Edits to a minibinder against a class II aldolase/adducin family protein

The target was a class II aldolase/adducin family protein from an Elusimicrobiota bacterium.

Target sequence: MEITLDAVKKEIVEKYKYLFENKFLVGFDGNISVRIGKDKIIITPQGKQKINLSEKHLVIIDLYGNKIDGETQPSGEWRLHTVVYQNRKDINAVVHTHPVYSTVIGICGFDITKPLLAETLIYFEGIAQVEYATFYTEELAKKLKKYLFTNDVFILKNHGLVTIAEDLQTAVIKTEKFEYLAKVFCLTKILGKQKFLTKTQVEKLKQIKNLYF

Starting binder: MTVEERLVALEFRISKTENAMEKVARNIKALEESGSDSEETKEFLEMFQDNFSALAEKLAALKRMYRAVKREQ

Predicted complex (target, then binder):
Amino acid sequence: MEITLDAVKKEIVEKYKYLFENKFLVGFDGNISVRIGKDKIIITPQGKQKINLSEKHLVIIDLYGNKIDGETQPSGEWRLHTVVYQNRKDINAVVHTHPVYSTVIGICGFDITKPLLAETLIYFEGIAQVEYATFYTEELAKKLKKYLFTNDVFILKNHGLVTIAEDLQTAVIKTEKFEYLAKVFCLTKILGKQKFLTKTQVEKLKQIKNLYF
Amino acid sequence: MTVEERLVALEFRISKTENAMEKVARNIKALEESGSDSEETKEFLEMFQDNFSALAEKLAALKRMYRAVKREQ
Repeated sequence: MEITLDAVKKEIVEKYKYLFENKFLVGFDGNISVRIGKDKIIITPQGKQKINLSEKHLVIIDLYGNKIDGETQPSGEWRLHTVVYQNRKDINAVVHTHPVYSTVIGICGFDITKPLLAETLIYFEGIAQVEYATFYTEELAKKLKKYLFTNDVFILKNHGLVTIAEDLQTAVIKTEKFEYLAKVFCLTKILGKQKFLTKTQVEKLKQIKNLYF
Repeated sequence: MTVEERLVALEFRISKTENAMEKVARNIKALEESGSDSEETKEFLEMFQDNFSALAEKLAALKRMYRAVKREQ
């Protein structure tokens, strides 16, 4: 894999278009960032610049929101991204989306941590539901911060979803897998009966993972 | 949660942290073997070294927790 700024820019544009085409975004919302230095990130632009997003629209900022490079303004939600990088030095990608079923989980307050699907039980570090705060505010970033030590998936109640990972492809896969889990959860809730894995089955699954991966 | 359940959960987190460290180590090696001395390469290298240090601290903390929980048996 090529580790260059040009490769990162191409991947951000590709993944943003992918998320839009696959209905994780509404009306060119959502935003992506990637760490490109210890205290430097590249992030998608605010607003209408994401219509026909290209590499030239990407913005480089420090962890305090100051622009280092770029022709446009960074996403208005940059504080959601920088709080992650400030508090998780092992994380190099942040993906913020508005997936339908994940949003339903947060609004309804469902316990998505119940053992519904085997793969998703062992894929995520942890799942948090973050209390509502107005987007674009420092308050929302402060609420997210409280959950950062043990989690990599964050339902922003009445708003959307944040996933974090060591690289962008992994953060996008977490978005996909979590939305799939949320959809299955919602559909089985509607159909009436959810059959969860037993405690013993969950423990066996985790033990097998430890032995082979 | 029982002691056994907590130990299994910690083993799981330890394994995931070890796998993440291995991935970062491969990225560091790839940059070192590239032969590039550019400022861009140095910035990525510093970033991955910082990643590795943070993961090493996390791993040490998880192993301490594991030993503490095991003593409860």

All structures and changes in binding described here were computed, not measured.

1. Methionine in place of Phe44 and arginine in place of Glu46, both in the binder's second helix, were predicted to be severely damaging. Phe44 had lain against target Ile3, Thr4, Leu5, Val8 and Ile36, whereas methionine reached only Ile3 and Thr4. Arg46 gave up the contact with target Lys38. The slimmer methionine probably covered this largely hydrophobic patch less well.

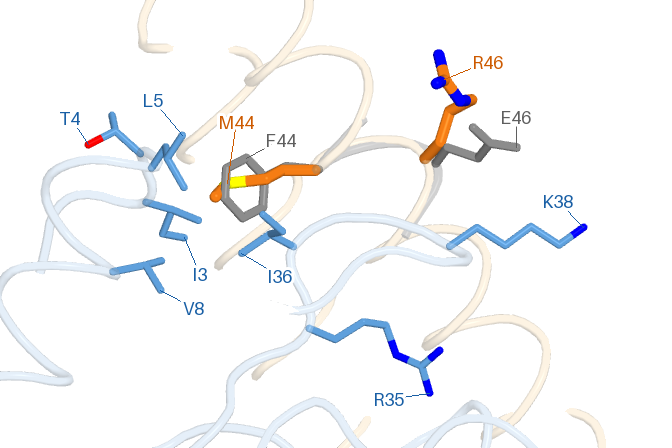
Methionine in place of Phe44 and arginine in place of Glu46 near target Ile3, Leu5, Ile36 and Lys38, with old side chains gray, new ones orange and target residues blue. These views use one predicted model apiece and draw its polar contacts as dashes; the description keeps to bonds found in a majority of the models.

2. Serine in place of Glu11 in the first helix, with aspartate in place of Glu43 in the second, was predicted to be advantageous. The shorter Asp43 kept the salt bridge to target Lys40 and now also rested against it, while Ser11, like the glutamate, only grazed target Asn210. Contacts were lost elsewhere, so the gain was not readily explained. Both edits were carried forward in the best design so far.

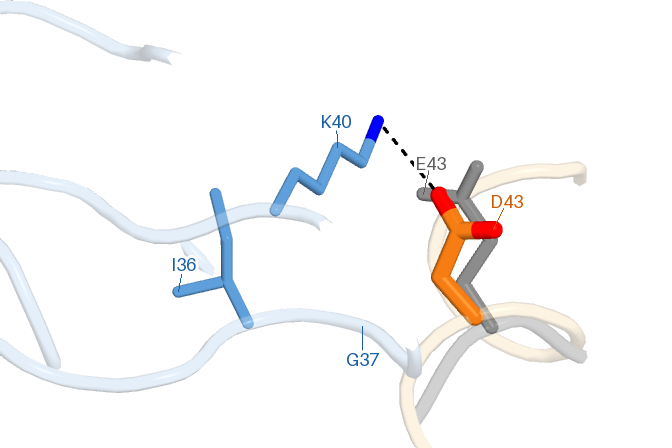
Aspartate in place of Glu43, with target Ile36, Gly37 and Lys40.

3. Glutamine in place of Glu5 and phenylalanine in place of Lys23, both in the first helix, were predicted to be damaging. Residue 5 moved from target Glu203 to Leu121 and Val202. Lys23 had formed salt bridges with target Glu166 and Asp167, but the uncharged ring found no lasting partner, which may account for the decline.

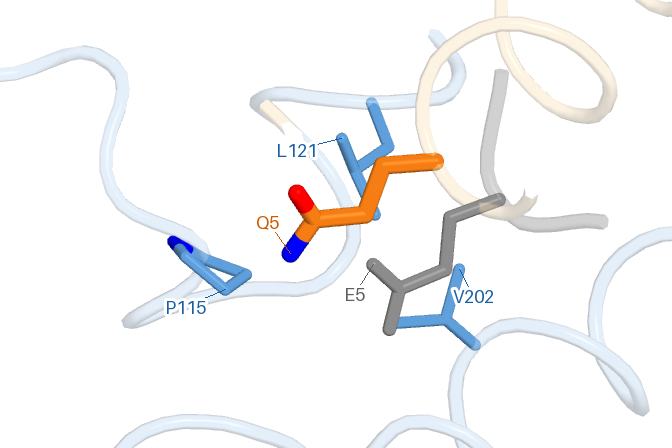
Glutamine in place of Glu5 near target Pro115, Leu121 and Val202, with the old binder laid onto the new pose.

4. The next variant had leucine in place of each of Phe12, Phe44 and Glu46, and serine in place of Glu40; it was predicted to be damaging. In the first helix, Leu12 lost the ring's contacts with target Ile122, Lys206 and Phe213. In the second, Leu44 no longer reached target Leu5 or Val8, Ser40 lacked the hydrogen bond to that leucine's backbone, and Leu46 left target Lys38. Smaller side chains seemed to fill both hydrophobic sites poorly.

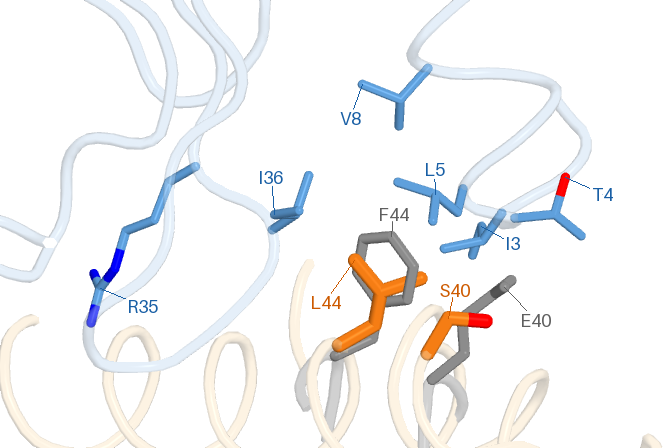
Leucine in place of Phe44 and serine in place of Glu40, with target Ile3, Thr4, Leu5, Val8 and Ile36.

5. Isoleucine in place of Glu5, with tryptophan in place of Phe48 in the second helix, was predicted to be tolerated, leaving the best design so far unchanged. Ile5 exchanged target Glu203 for the nonpolar Val202. Trp48 lay on target Ile3 as phenylalanine had, suggesting room for a larger ring but little reward for it.

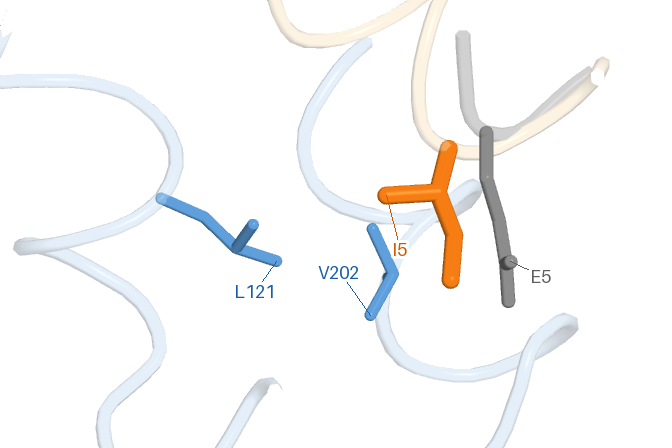
Isoleucine in place of Glu5 near target Leu121 and Val202, with the old binder laid onto the new pose.

6. Threonine in place of Met1, glutamine in place of both Asn19 and Met47, and leucine in place of Lys23 were together predicted to be highly damaging. The variant could not be placed reliably on the target. Previously, the terminal Met1 had touched target Lys199, Asn19 had brushed target Phe213, and Lys23 had paired with the target's acidic side chains. Met47, in the second helix, had covered target Arg35, Ile36, Gly37 and Asn92. Lost charge pairing and a more polar residue 47 were both plausible causes.

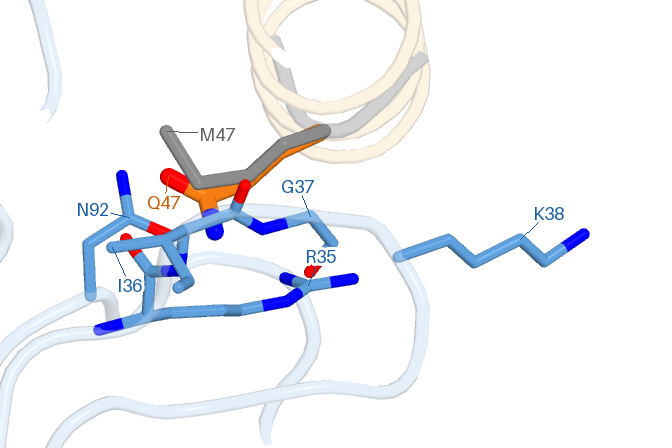
Glutamine in place of Met47 near target Arg35, Ile36, Gly37 and Asn92, with the variant laid onto the earlier pose.

7. Lysine in place of Ala9, tyrosine in place of Phe12, arginine in place of Lys16 and methionine in place of Glu72 were predicted to be advantageous. Where alanine had hardly met the target, Lys9 hydrogen-bonded to the backbone of target Thr120, Phe124 and Glu125. Tyr12 kept its ring against target Ile122, Lys209 and Phe213, reached Tyr212 and added a hydrogen bond to the backbone of Leu205. Arg16 retained lysine's bond to the backbone of target Ile122, while Met72, near the binder's end, stayed clear of the interface. The new backbone bonds probably anchored the first helix, although no edit was isolated. All four were kept in the best design so far.

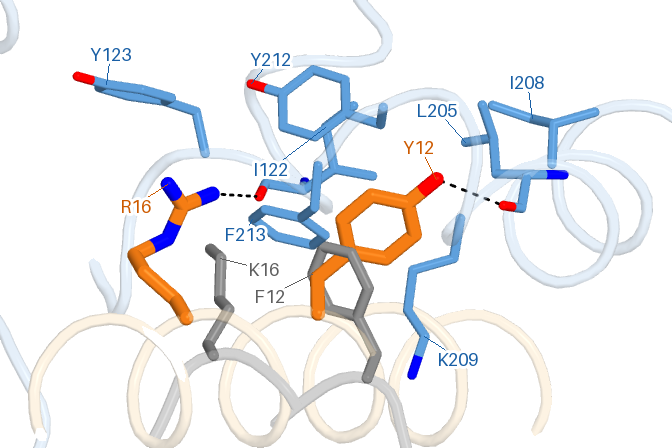
Tyrosine in place of Phe12 and arginine in place of Lys16, with target Ile122, Tyr123, Leu205, Lys209 and Phe213.

8. Phenylalanine in place of Lys23, with tyrosine in place of Asn51 in the second helix, was predicted to be strongly damaging. Phe23 forfeited the salt bridge to target Asp167. Asn51 had hydrogen-bonded to target Asn92 and the backbone of Lys89, whereas tyrosine merely leaned on target Asp90 and Glu166. Both rings appeared ill suited to this polar surface.

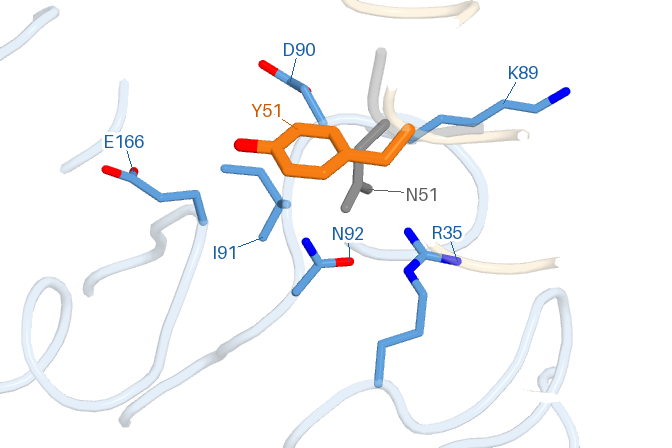
Tyrosine in place of Asn51, with target Lys89, Asp90, Asn92 and Glu166.

9. Leucine in place of Phe48 and phenylalanine in place of Lys58, both in the second helix, were predicted to be severely damaging. No dependable binding arrangement emerged. Phe48 had covered target Ile3, and Lys58, despite the nearby target Arg88, had formed salt bridges with Asp90 and Glu125. Either the smaller side chain or the missing charge could have been responsible.

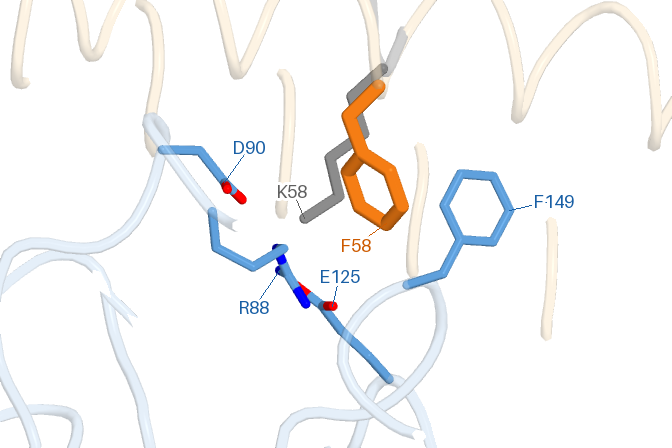
Phenylalanine in place of Lys58 near target Arg88, Asp90 and Glu125, with the variant laid onto the earlier pose.

10. Two charge reversals, arginine in place of Glu5 and glutamate in place of Lys58, were predicted to be damaging. Arg5 left target Pro115, Leu121 and Val202 for Glu203 and a hydrogen bond to Thr200. Glu58 faced target Asp90 and Glu125 with a like charge, presumably turning attraction into repulsion.

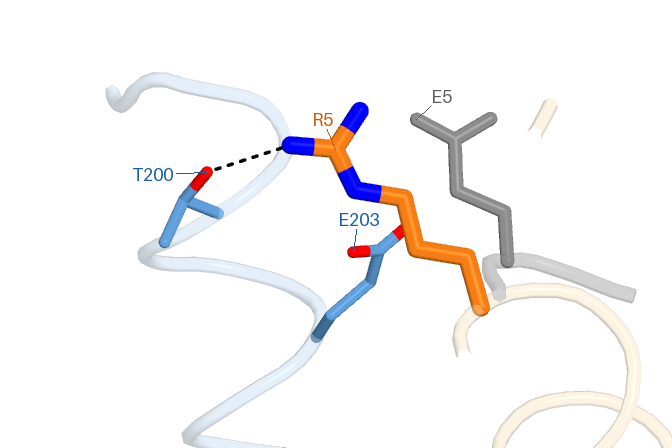
Arginine in place of Glu5 near target Thr200 and Glu203, with the old binder laid onto the new pose.

11. Alanine in place of Ser15 in the first helix and glutamine in place of Asn51 were predicted to be tolerated, but were not kept. Ala15 still touched target Lys209 and Phe213, without serine's hydrogen bond to the lysine. Gln51 retained the bond to target Asn92 and swapped the backbone of Lys89 for those of Asp90 and Glu166. Unlike tyrosine, a longer amide could apparently still satisfy this polar site.

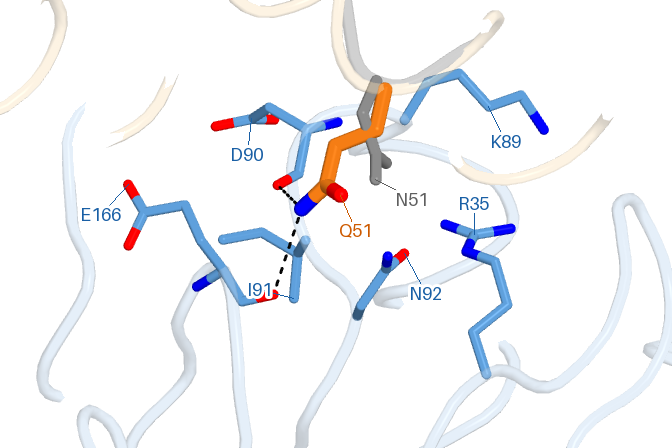
Glutamine in place of Asn51, with target Lys89, Asp90, Asn92 and Glu166.

12. With methionine in place of Lys9, phenylalanine in place of both Tyr12 and Arg16, and leucine in place of Phe48, the variant was predicted to be highly damaging. The three first-helix positions lost their hydrogen bonds to the target backbone, consistent with the removal of their side-chain donors. Phe12 touched only target Lys209, Phe16 had no stable partner, and Leu48 scarcely reached target Ile3.

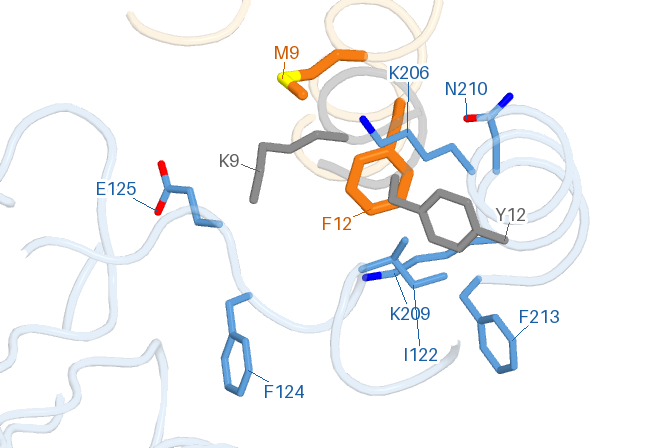
Phenylalanine in place of Tyr12 and methionine in place of Lys9, with target Ile122, Phe124, Glu125 and Lys209.

13. Glycine in place of Lys9 and leucine in place of Asp43 were predicted to be damaging. Gly9 lost the bonds to the backbone of target Thr120, Phe124 and Glu125, and glycine also tends to loosen helices. Leu43 touched target Gly37 but could not replace the salt bridge to Lys40. Both losses may have contributed.

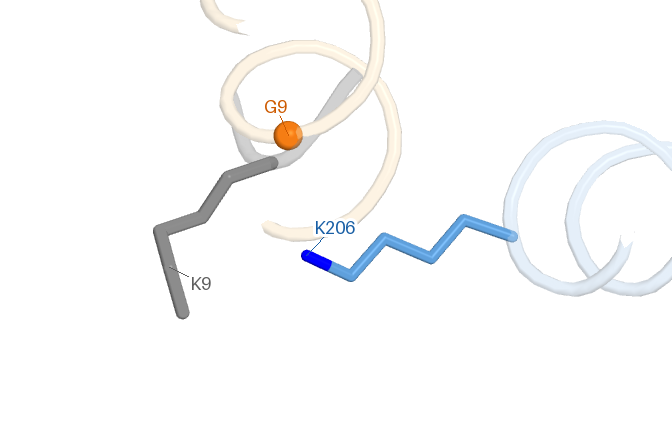
Glycine in place of Lys9 near target Lys206, with the old binder laid onto the new pose.

14. Asparagine in place of Glu4 and glutamate in place of Leu31, both in the first helix, were predicted to be strongly damaging. Asn4 lost the salt bridge to target Lys199. Leu31 had lain against target Ile3, whereas glutamate bonded to that residue's backbone and sat against target Glu2. The new bond seemingly did not offset the lost ion pair and nonpolar contact.

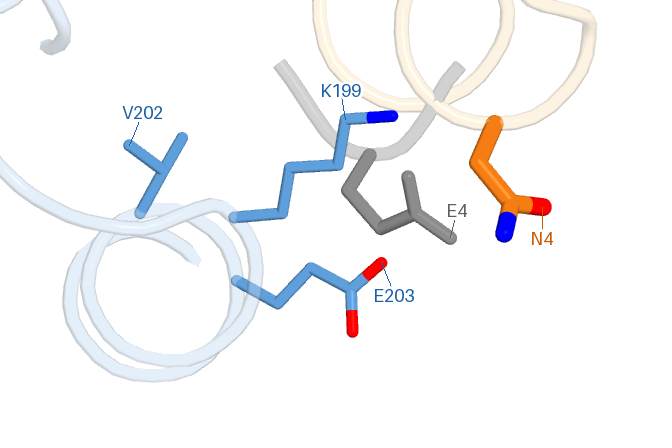
Asparagine in place of Glu4, with target Lys199, Val202 and Glu203.

15. Glutamate in place of Asn27 in the first helix and methionine in place of Glu46 were predicted to be tolerated, and neither was retained. Glu27 left target Ile3 and only skimmed target Met1, while Met46 settled against target Lys38. These positions may have mattered little, or their effects may have cancelled.

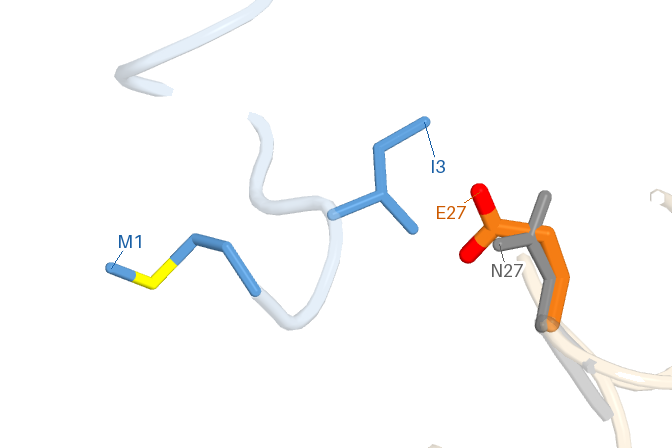
Glutamate in place of Asn27, with target Met1 and Ile3.

16. Arginine in place of Lys9, phenylalanine in place of Tyr12, tyrosine in place of Lys23 and isoleucine in place of Met47 were predicted to be severely damaging. The modelled complex was too uncertain for new contacts to be assigned. The edits removed the hydroxyl of Tyr12 and the charge facing target Asp167, and put a branched side chain where methionine had spanned target Arg35 to Gly37. Their shares could not be separated.

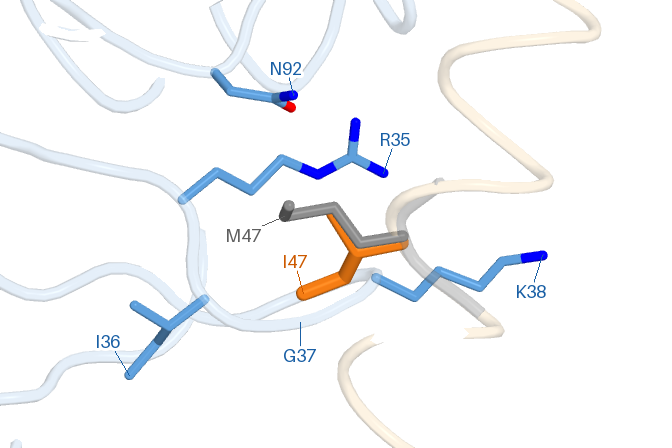
Isoleucine in place of Met47 near target Arg35, Ile36, Gly37 and Asn92, with the variant laid onto the earlier pose.

17. Glutamate in place of Arg13 in the first helix, with tryptophan in place of Phe44, was predicted to be tolerated and was not carried forward. Glu13 turned a salt bridge with target Glu125 into a meeting of like charges, so the contacts did not fully explain the neutral result. Trp44 held target Ile3, Thr4, Val8 and Ile36, losing only Leu5, which suggested that a large ring suited this patch.

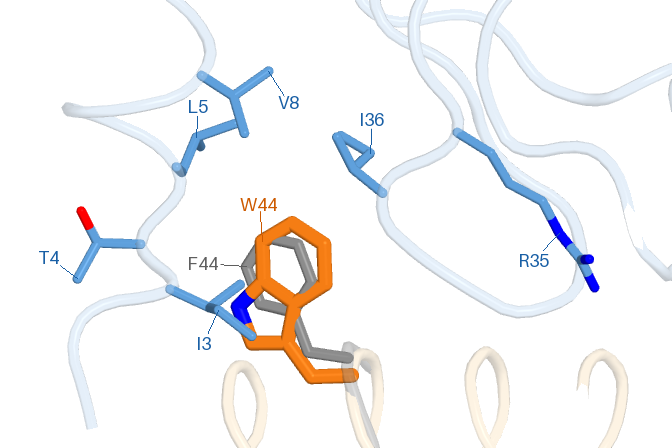
Tryptophan in place of Phe44, with target Ile3, Thr4, Leu5, Val8 and Ile36.

18. Valine in place of Met1 and glutamine in place of Glu5 were predicted to be tolerated, without displacing the best design so far. Met1 had only brushed target Leu121, and valine made no lasting contact. Gln5 stayed on that leucine but left target Pro115 and Val202. This pointed to the Lys23 edit as the likelier cause of the decline in variant 3, although the parent designs differed.

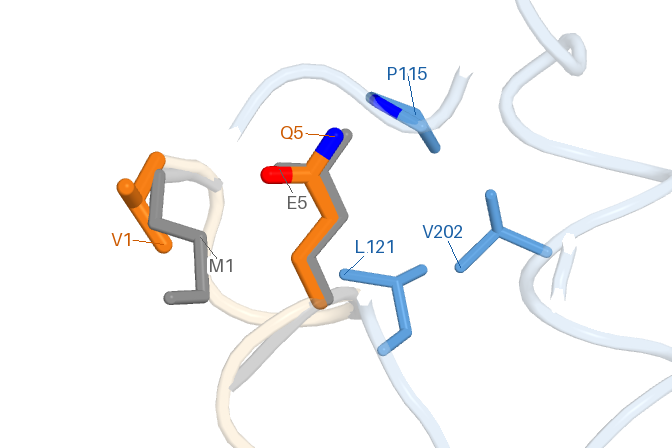
Glutamine in place of Glu5 and valine in place of Met1, with target Pro115, Leu121 and Val202.

Variant 7 was the best design overall, with a confidently modelled interface and far better predicted binding than the start. It differed from the start by Lys9, Ser11, Tyr12, Arg16, Asp43 and Met72.

Final binder: MTVEERLVKLSYRISRTENAMEKVARNIKALEESGSDSEETKDFLEMFQDNFSALAEKLAALKRMYRAVKRMQ

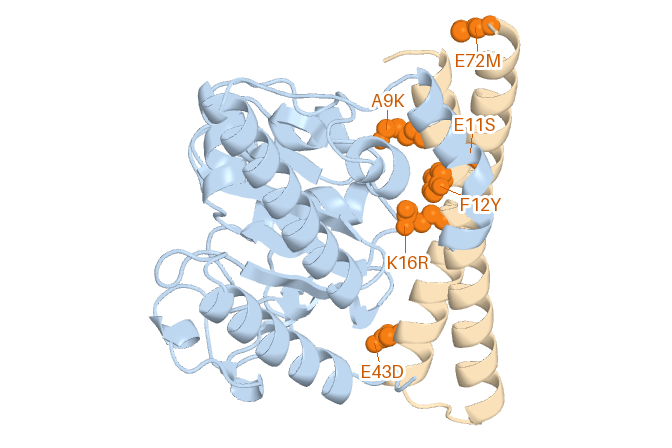
The whole final complex, with the target pale blue, the binder pale orange and the side chains that differ from the start as orange spheres.

Since edits always came in groups, each position's role remained an inference. On the binder's first helix, the predictions favored hydrogen-bond donors able to reach the target backbone: lysine at 9 and arginine at 16 for the loop around target Ile122, and tyrosine at 12 for Leu205, its ring lying against Ile122 and Phe213. For the hydrophobic patch around target Ile3, they favored large aromatics at binder positions 44 and 48 and leucine at 31, with methionine at 47 over target Ile36 and an amide at 51 beside target Asn92.

They also favored complementary charges: binder Lys23 and Lys58 opposite target Asp167, Asp90 and Glu125, and binder Glu4 and Asp43 opposite target Lys199 and Lys40. Binder positions 1, 5, 13, 15, 27 and 46 each accepted at least one replacement. The changes to avoid, on these predictions, were shrinking the aromatics, stripping away the backbone-binding donors, and making Lys23 or Lys58 hydrophobic or the latter acidic.